How can an antibody hold a surface where charged and oily side chains lie side by side? This site on the alkaline proteinase inhibitor/outer membrane lipoprotein Omp19 domain-containing protein from Hyphomicrobium mixes acidic residues and arginines with aromatic and aliphatic ones. A binder has to cover the nonpolar surface while leaving each charge a partner or access to water.

Target sequence: MTTSTITVRHIRPLVFAIVASSLFGATALHAEEPPFVGTWSLDPAQCTVGQENREAPLILAKDRYDQHESHCVFKSVQQVESDWNIAATCTTEGDELDYAFSLTVSGDTLTFTDSGGARDFLRCK

Starting antibody Fv: VH: QVQLVQSGAEVKKPGASVKVSCKASGYTYTGQAIHWVRQAPGQGLEWMGYISLKSGYTKYNEKFKGKATMTSDTSASTAYMELSSLRSDDTAVYYCARKASVILKGFFYWGQGTTVTVSS VL: DIVMTQSPSTLSASVGDRVTITCKASQSVYLLLAWYQQKPGKAPKLLISDASTLQSGVPSRFSGSGSGTEFTLTISSLQPDDFATYFCQQYGSDPETFGQGTKLEIK

Predicted starting complex, target first:
């Protein structure tokens, strides 16, 4: 099984050189986090809904996402301009599957795009 | 693109059984579960349940437990639904369908439907 | 089970008309509702998901609105291709359930 390699085109020598070459805690704070990291919902009222519910918010980390009973681990993350193209292995509806999608963040709006279409989410505060 | 192709129409007598197939092809064969939806003549749509093609995991609408049995053949990317002890009110078109994606939960992909007619 | 009640059951209209079809859920389904179009002898076609998200390839004259227990499908200017039966579907609770349909007929 190929381990997912996170490929981030926007990772500049500044970000990884700082993280990779520094032992100071402050330099670790300069590592750029992808803008899609966070909690996102279709409606702000859903931001506090527990993950046991189908209407629960989408929780995005740099290397995974979780929403209700759908759980994805990212195998690759590639930035092309403002789009983040992700290949993942997911568990959903009782099955493991490969899943590719794109994330675009503009302000407090996340656009999640896959083969079925696009959907906008709002950032939870 | 994902295609769902179903087996042909069936005419059966009461008390018999029937097995409908749904072959998935296209985009990825490790895709989401195959759902079954029926439509009796002149009626609306009823969700019957789903089967995961890879694992064989099933979830049934309680209404159809004991009537329907879902199975899969992962190597053939095919889902099956067997209806047992057929009655005239089992006459319907049976569709297989798949959700649009992990995040988009509407049924975007549909088979052409399999008409099952139960008559004496 | 969540009961989805559509109204009207049948709607007669002319090309160019604006039509509205409603769907009521017996319990809140939040935004977890889809709309389908079905023509005789054909499988349903997904029009709208998550109450208001228009599917790719669906004409912009179709729109959806609502949340919780009340939802509306609107066709802003009917075209000849739009005479069909329309269904709503909730996927917020098991079992997933459909409305009984609204038949849109040419006047």
């Amino acid at each position: 099984m190929t381990t997912s390699t996170i490929t981030v085109r926007h990772i500049r020598p500044l970000v990884f050189a700082i993280v990779a070459s520094s032992l100071f805690g402050a330099t670790a704070l300069h590592a750029e986090e992808p803008p899609f990291v966070g909690t996102w919902s279709l409606d702000p009222a859903q931001c506090t809904v527990g993950q046991e519910n189908r209407e629960a918010p989408l929780i995005l980390a740099k290397d995974r996402y979780d929403q209700h009973e759908s759980h994805c681990v990212f195998k690759s993350v590639q930035q092309v301009e403002s789009d983040w193209n992700i290949a993942a292995t997911c568990t959903t509806e009782g099955d493991e599957l490969d899943y590719a999608f794109s994330l675009t963040v503009s302000g407090d709006t996340l656009t999640f795009t896959d083969s079925g279409g696009a959907r906008d989410f709002l950032r939870c505060k | 693109q994902v295609q769902l192709v179903q087996s042909g129409a069936e005419v059966k007598k009461p008390g018999a059984s029937v097995k409908v197939s749904c072959k998935a092809s296209g985009y990825t064969y490790t895709g989401q579960a195959i759902h079954w939806v029926r439509q009796a003549p002149g009626q609306g749509l009823e969700w019957m349940g789903y089967i995961s093609l890879k694992s064989g995991y099933t979830k049934y609408n309680e209404k159809f437990k004991g009537k329907a049995t879902m199975t899969s053949d992962t190597s053939a990317s095919t889902a099956y639904m067997e209806l047992s002890s057929l009655r005239s009110d089992d006459t319907a078109v049976y569709y297989c369908a798949r959700k649009a994606s992990v995040i988009l939960k509407g049924f975007f992909y549909w088979g052409q439907g399999t008409t099952v007619t139960v008559s004496s | 089970d969540i009961v989805m009640t559509q109204s009207p059951s049948t709607l007669s209209a002319s090309v160019g008309d604006r039509v509205t079809i409603t769907c009521k859920a017996s319990q809140s389904v939040y935004l977890l509702l889809a709309w389908y179009q079905q023509k005789p002898g054909k499988a349903p076609k997904l029009l709208i998901s998550d109450a208001s998200t228009l599917q790719s390839g669906v004409p912009s004259r179709f729109s959806g609105s609502g949340s919780g227990t009340e939802f509306t499908l609107t066709i802003s200017s009917l075209q000849p291709d739009d005479f069909a039966t329309y269904f709503c579907q909730q996927y917020g609770s098991d079992p997933e359930t459909f409305g009984q349909g609204t038949k849109l007929e040419i006047k």

All structures and outcomes here are computed rather than measured, with the effect of each substitution inferred from how a model rates the predicted interface. The prefixes H: and L: mark the binder's heavy and light chains, target residues have no prefix, and numbering is sequential along each chain. Each mutant is compared with its parent, the best design so far.

What does H:S52A/H:I103V do to the starting design?

It gives a better predicted binder, which becomes the parent. In CDR-H2, alanine gives up the serine's hydrogen bond to D95 and rests against G94 and D95. The H:L53 backbone now bonds to D95, although H:K54 loses its salt bridge to E96. In CDR-H3, the shorter valine keeps F112, exchanges F121 for Y65 and R119, and makes a backbone hydrogen bond to R119. Smaller side chains may let the backbone settle closer, but neither substitution can be credited alone.

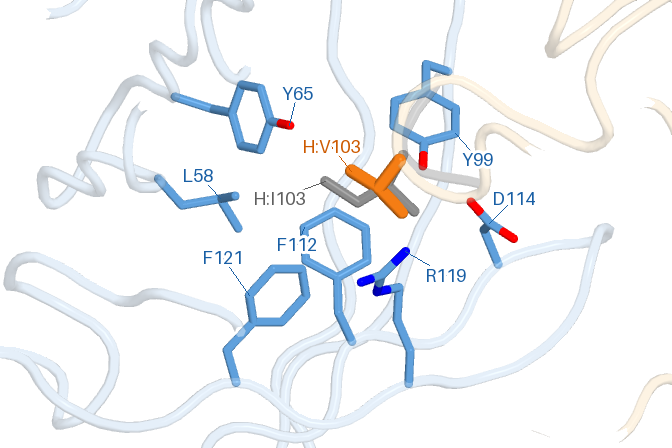
H:I103V is shown among target residues including Y65, F112, R119 and F121, with the old side chain gray, the new one orange and the target's residues blue. Only one of the repeated predictions is pictured each time, with dashes for its possible hydrogen bonds; some don't hold up in repeat predictions, and the text doesn't count them.

How does H:A52Y/L:D50Q fare?

The modelled interface deteriorates sharply, and the parent stays. The tyrosine lies against T92, E93 and D95, while H:A33, H:H35 and H:Y50 lose contacts with E93. In CDR-L2, glutamine still touches L42 and R119 but lacks the charge for the aspartate's salt bridge to R119. Either disruption could outweigh a new hydrogen bond from H:K105 to Q67.

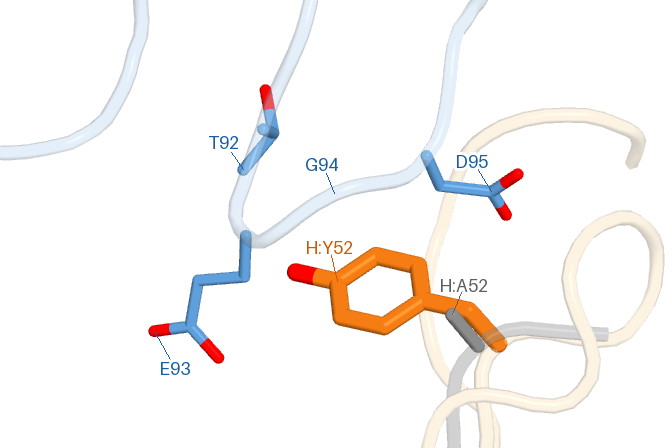
H:A52Y is shown beside target residues T92, E93, G94 and D95.

What happens with H:A33R/L:G92Y?

Predicted binding is about the same, so neither substitution is kept. In CDR-H1, arginine turns the alanine's simple contact with E93 into a salt bridge. H:Y50 switches from packing against E93 to hydrogen bonding with it, and H:H35 loses its bond, which suggests that the glutamate merely trades partners. In CDR-L3, tyrosine only grazes R54 and E55, as glycine does.

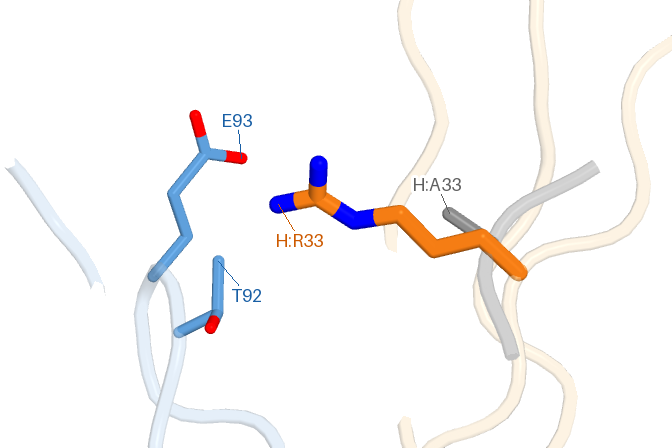
H:A33R is shown with target residues T92 and E93.

And H:A52Y on its own?

This mutant is a poorer predicted binder and is set aside. The ring again exchanges G94 for T92 and E93, and H:A33 and H:H35 again lose their hold on E93. H:Q32 also parts from L97. Tyrosine seems too bulky to sit here without displacing its neighbours. The loss is smaller than with H:A52Y/L:D50Q, implying that L:D50Q carries its own cost in that pair.

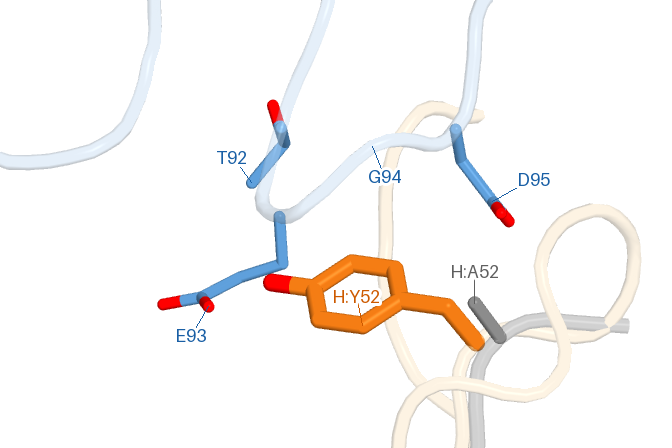
H:A52Y is shown against the target stretch from T92 to D95.

What is the effect of H:Q32L?

The modelled interface improves, and the leucine is carried forward. This CDR-H1 position touches L97 both before and after, so no new contact explains the gain. The likely reason is a closer chemical match, since leucine meets the nonpolar L97 without taking a polar amide out of water.

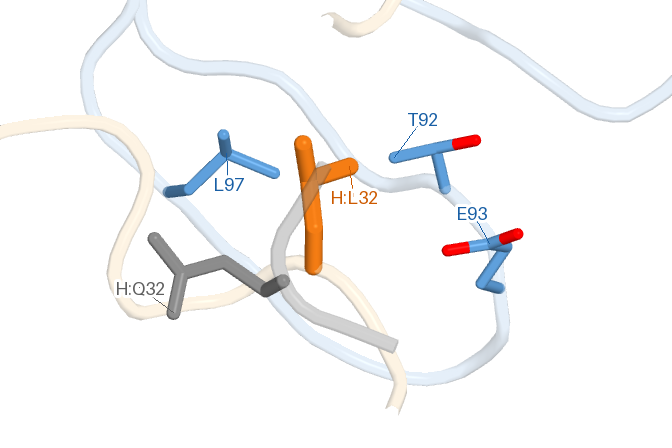
H:Q32L is shown near target residues T92, E93 and L97.

How does H:L32D/H:A52K compare with that parent?

It is a much poorer predicted binder and is dropped. Aspartate, short and charged, all but loses the leucine's contact with L97. Lysine gains a salt bridge to E93 and a hydrogen bond to the T92 backbone, but H:A33 and H:H35 lose their bonds to E93. Lost nonpolar packing and crowding by the lysine may both contribute.

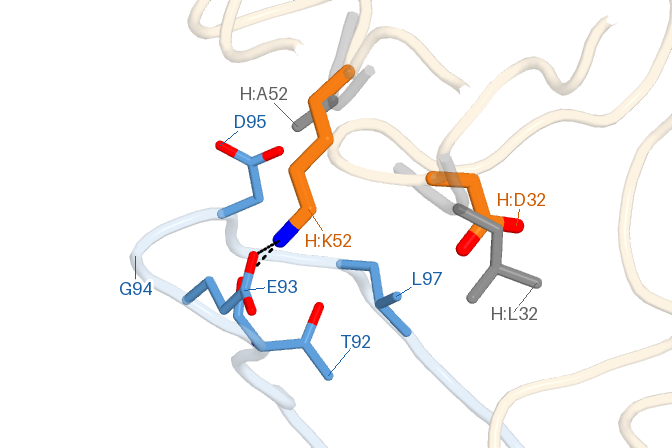
H:L32D/H:A52K is shown with target residues T92 to D95 and L97.

What comes of H:L32V/L:Y91F?

The modelled interface deteriorates badly, leaving the parent in place. Valine is nonpolar but shorter than leucine, and it only brushes D95 and L97. Nearby, H:Y29 loses its contacts with Y99 and S115. In CDR-L3, phenylalanine preserves the tyrosine's backbone hydrogen bond to R54. The contacts point toward the valine, though a cost from the missing hydroxyl cannot be excluded.

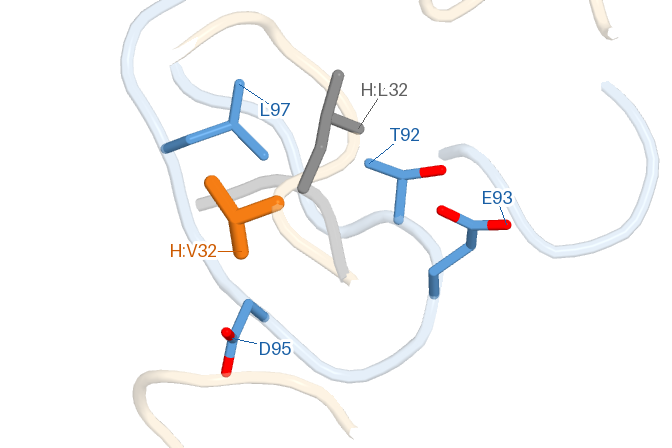
H:L32V is shown alongside target residues T92, E93, D95 and L97.

What does H:G106W change?

The mutant is a better predicted binder and takes over as parent. Glycine at this CDR-H3 position makes no lasting contact, whereas tryptophan lies against R119, and a broad aromatic ring generally suits arginine's flat, charged end. In the same loop, H:V102 reaches T92 and H:K105 hydrogen bonds to Q67 and S70. A close approach between the positive charges of H:K59 and R54 also disappears, so part of the benefit may be indirect.

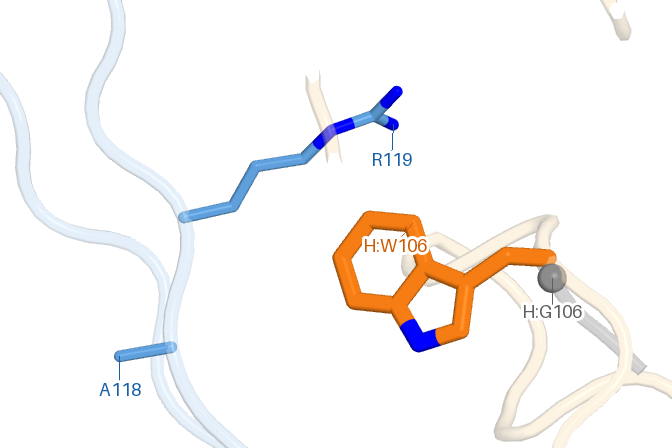
H:G106W is shown next to target residues A118 and R119.

Where does H:L32P/L:L32K lead?

Predicted binding is far poorer, and both leucines stay. Proline still touches L97 and adds D95, but it restricts the backbone and may reshape CDR-H1. In CDR-L1, lysine keeps L42 yet loses the contact with E55, despite their opposite charges. H:V103 also loses its backbone bond to R119 and a contact with F121. The damage cannot be assigned to either substitution alone.

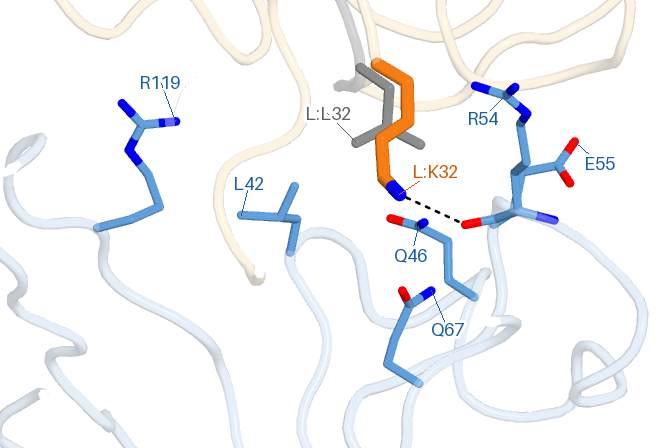
L:L32K is shown among target residues including L42, R54, E55 and R119.

How does the design respond to H:Y29T?

The modelled interface rates about the same, and the parent is retained. The CDR-H1 tyrosine rests on Y99 and hydrogen bonds to S115 and the A100 backbone, while threonine makes no persistent contact. The contacts do not explain why this costs so little.

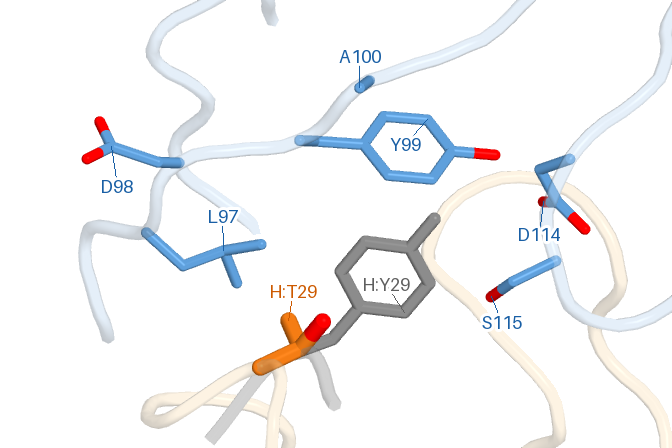
H:Y29T is shown with target residues including Y99, A100 and S115.

What about H:V102I/H:K105P?

The modelled interface improves, and both CDR-H3 substitutions join the parent. Isoleucine keeps the valine's contacts with T92, L97 and Y99 and extends to C90. Proline gives up the lysine's hydrogen bonds to Q67 and S70 and sits against R119. Fuller packing and a stiffer loop may outweigh the losses, which include the L:Y91 backbone bond to R54, but each substitution's share is unknown.

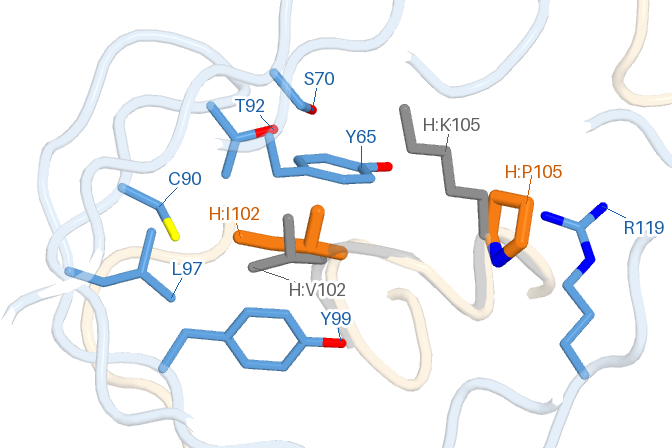
H:V102I/H:K105P is shown with target residues including C90, T92, L97, Y99 and R119.

What follows from H:A52N/H:S101K?

A much poorer predicted binder results, and it is not kept. Asparagine touches D95 but no longer G94, the backbones of H:L53 and H:K54 lose their bonds to D95, and H:L32 leaves L97. In CDR-H3, lysine replaces the serine's hydrogen bond to D114 with plain contact and forms no salt bridge. Either larger side chain could be upsetting a close fit.

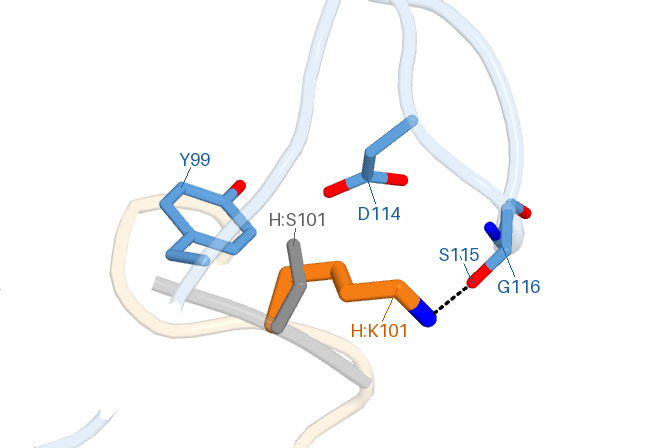
H:S101K is shown near target residues Y99, D114, S115 and G116.

How does H:Y29L/L:L31K turn out?

Predicted binding is essentially unchanged, so the parent stands. Leucine keeps the tyrosine's contact with Y99 but loses L97 and the bonds to S115, again suggesting that those bonds add little. In CDR-L1, lysine only skims L42, which the original leucine lies against, with no evident penalty for the pair.

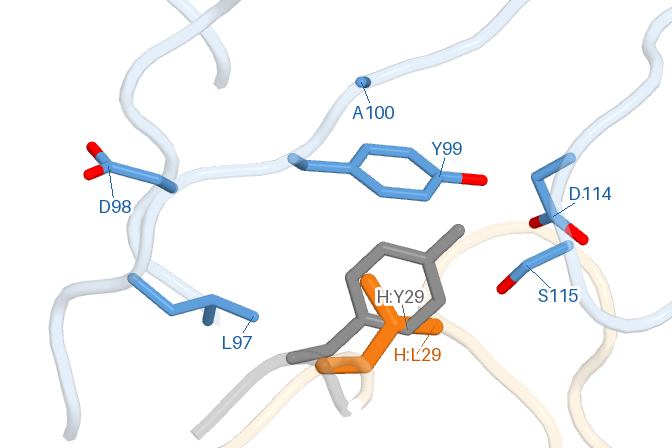
H:Y29L is shown with target residues including L97, Y99 and S115.

What does H:G31D do?

The modelled interface holds level, and the substitution is not adopted. Glycine at this CDR-H1 position makes only glancing contact with T92, D95, E96 and L97, and aspartate is similarly marginal at D95 and L97. The added charge probably stays in water, where the nearby acids matter less.

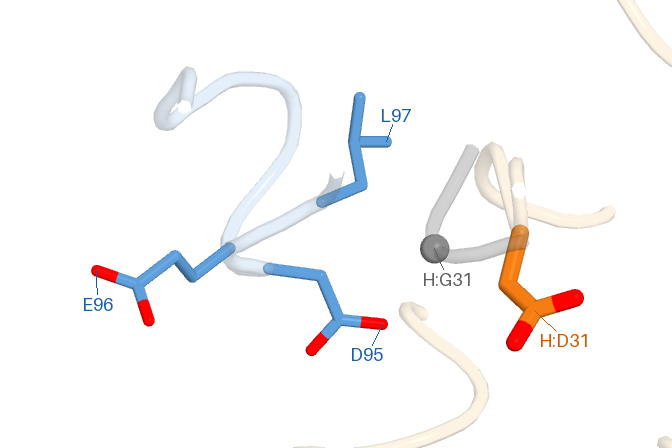
H:G31D is shown beside target residues D95, E96 and L97.

Which design ranks highest overall?

It carries H:Q32L/H:S52A/H:V102I/H:I103V/H:K105P/H:G106W with an unchanged light chain. It is a far better predicted binder than the start, and its interface is modelled with confidence.

Final sequence: VH: QVQLVQSGAEVKKPGASVKVSCKASGYTYTGLAIHWVRQAPGQGLEWMGYIALKSGYTKYNEKFKGKATMTSDTSASTAYMELSSLRSDDTAVYYCARKASIVLPWFFYWGQGTTVTVSS VL: DIVMTQSPSTLSASVGDRVTITCKASQSVYLLLAWYQQKPGKAPKLLISDASTLQSGVPSRFSGSGSGTEFTLTISSLQPDDFATYFCQQYGSDPETFGQGTKLEIK

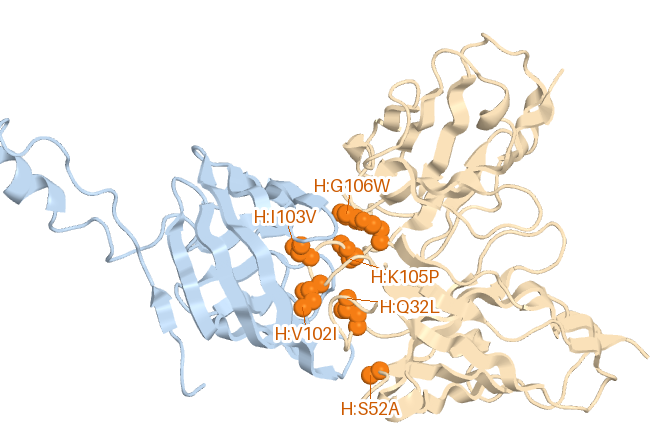
The whole final complex is shown with the target pale blue, the binder pale orange and the side chains that differ from the start as orange spheres.

So what does this target want from a binder?

The predictions favor nonpolar side chains of suitable size. The clearest cases, each tested alone, are H:L32 against L97 and H:W106 against R119. Paired substitutions support H:I102 on C90, T92, L97 and Y99, H:V103 on F112, and H:P105 on R119. They also favor a small residue at H:52, where alanine leaves room for H:A33 and H:H35 to bond to E93 and for the CDR-H2 backbone to bond to D95.

Around this packing, the best model keeps H:S101 bonded to D114 and meets the target's arginines with acids: L:D50 for R119, and the untested L:D94 and L:E96 for R54. Positions H:29 and H:31 tolerate the substitutions tried.

The predictions argue against bulk at H:52 and, less certainly because the evidence comes from pairs, against neutralizing L:D50 or placing aspartate, valine or proline at H:32. They give no support to adding positive charge simply because the site is acidic, since no mutant that introduces lysine or arginine improves the modelled interface, even when a new salt bridge forms.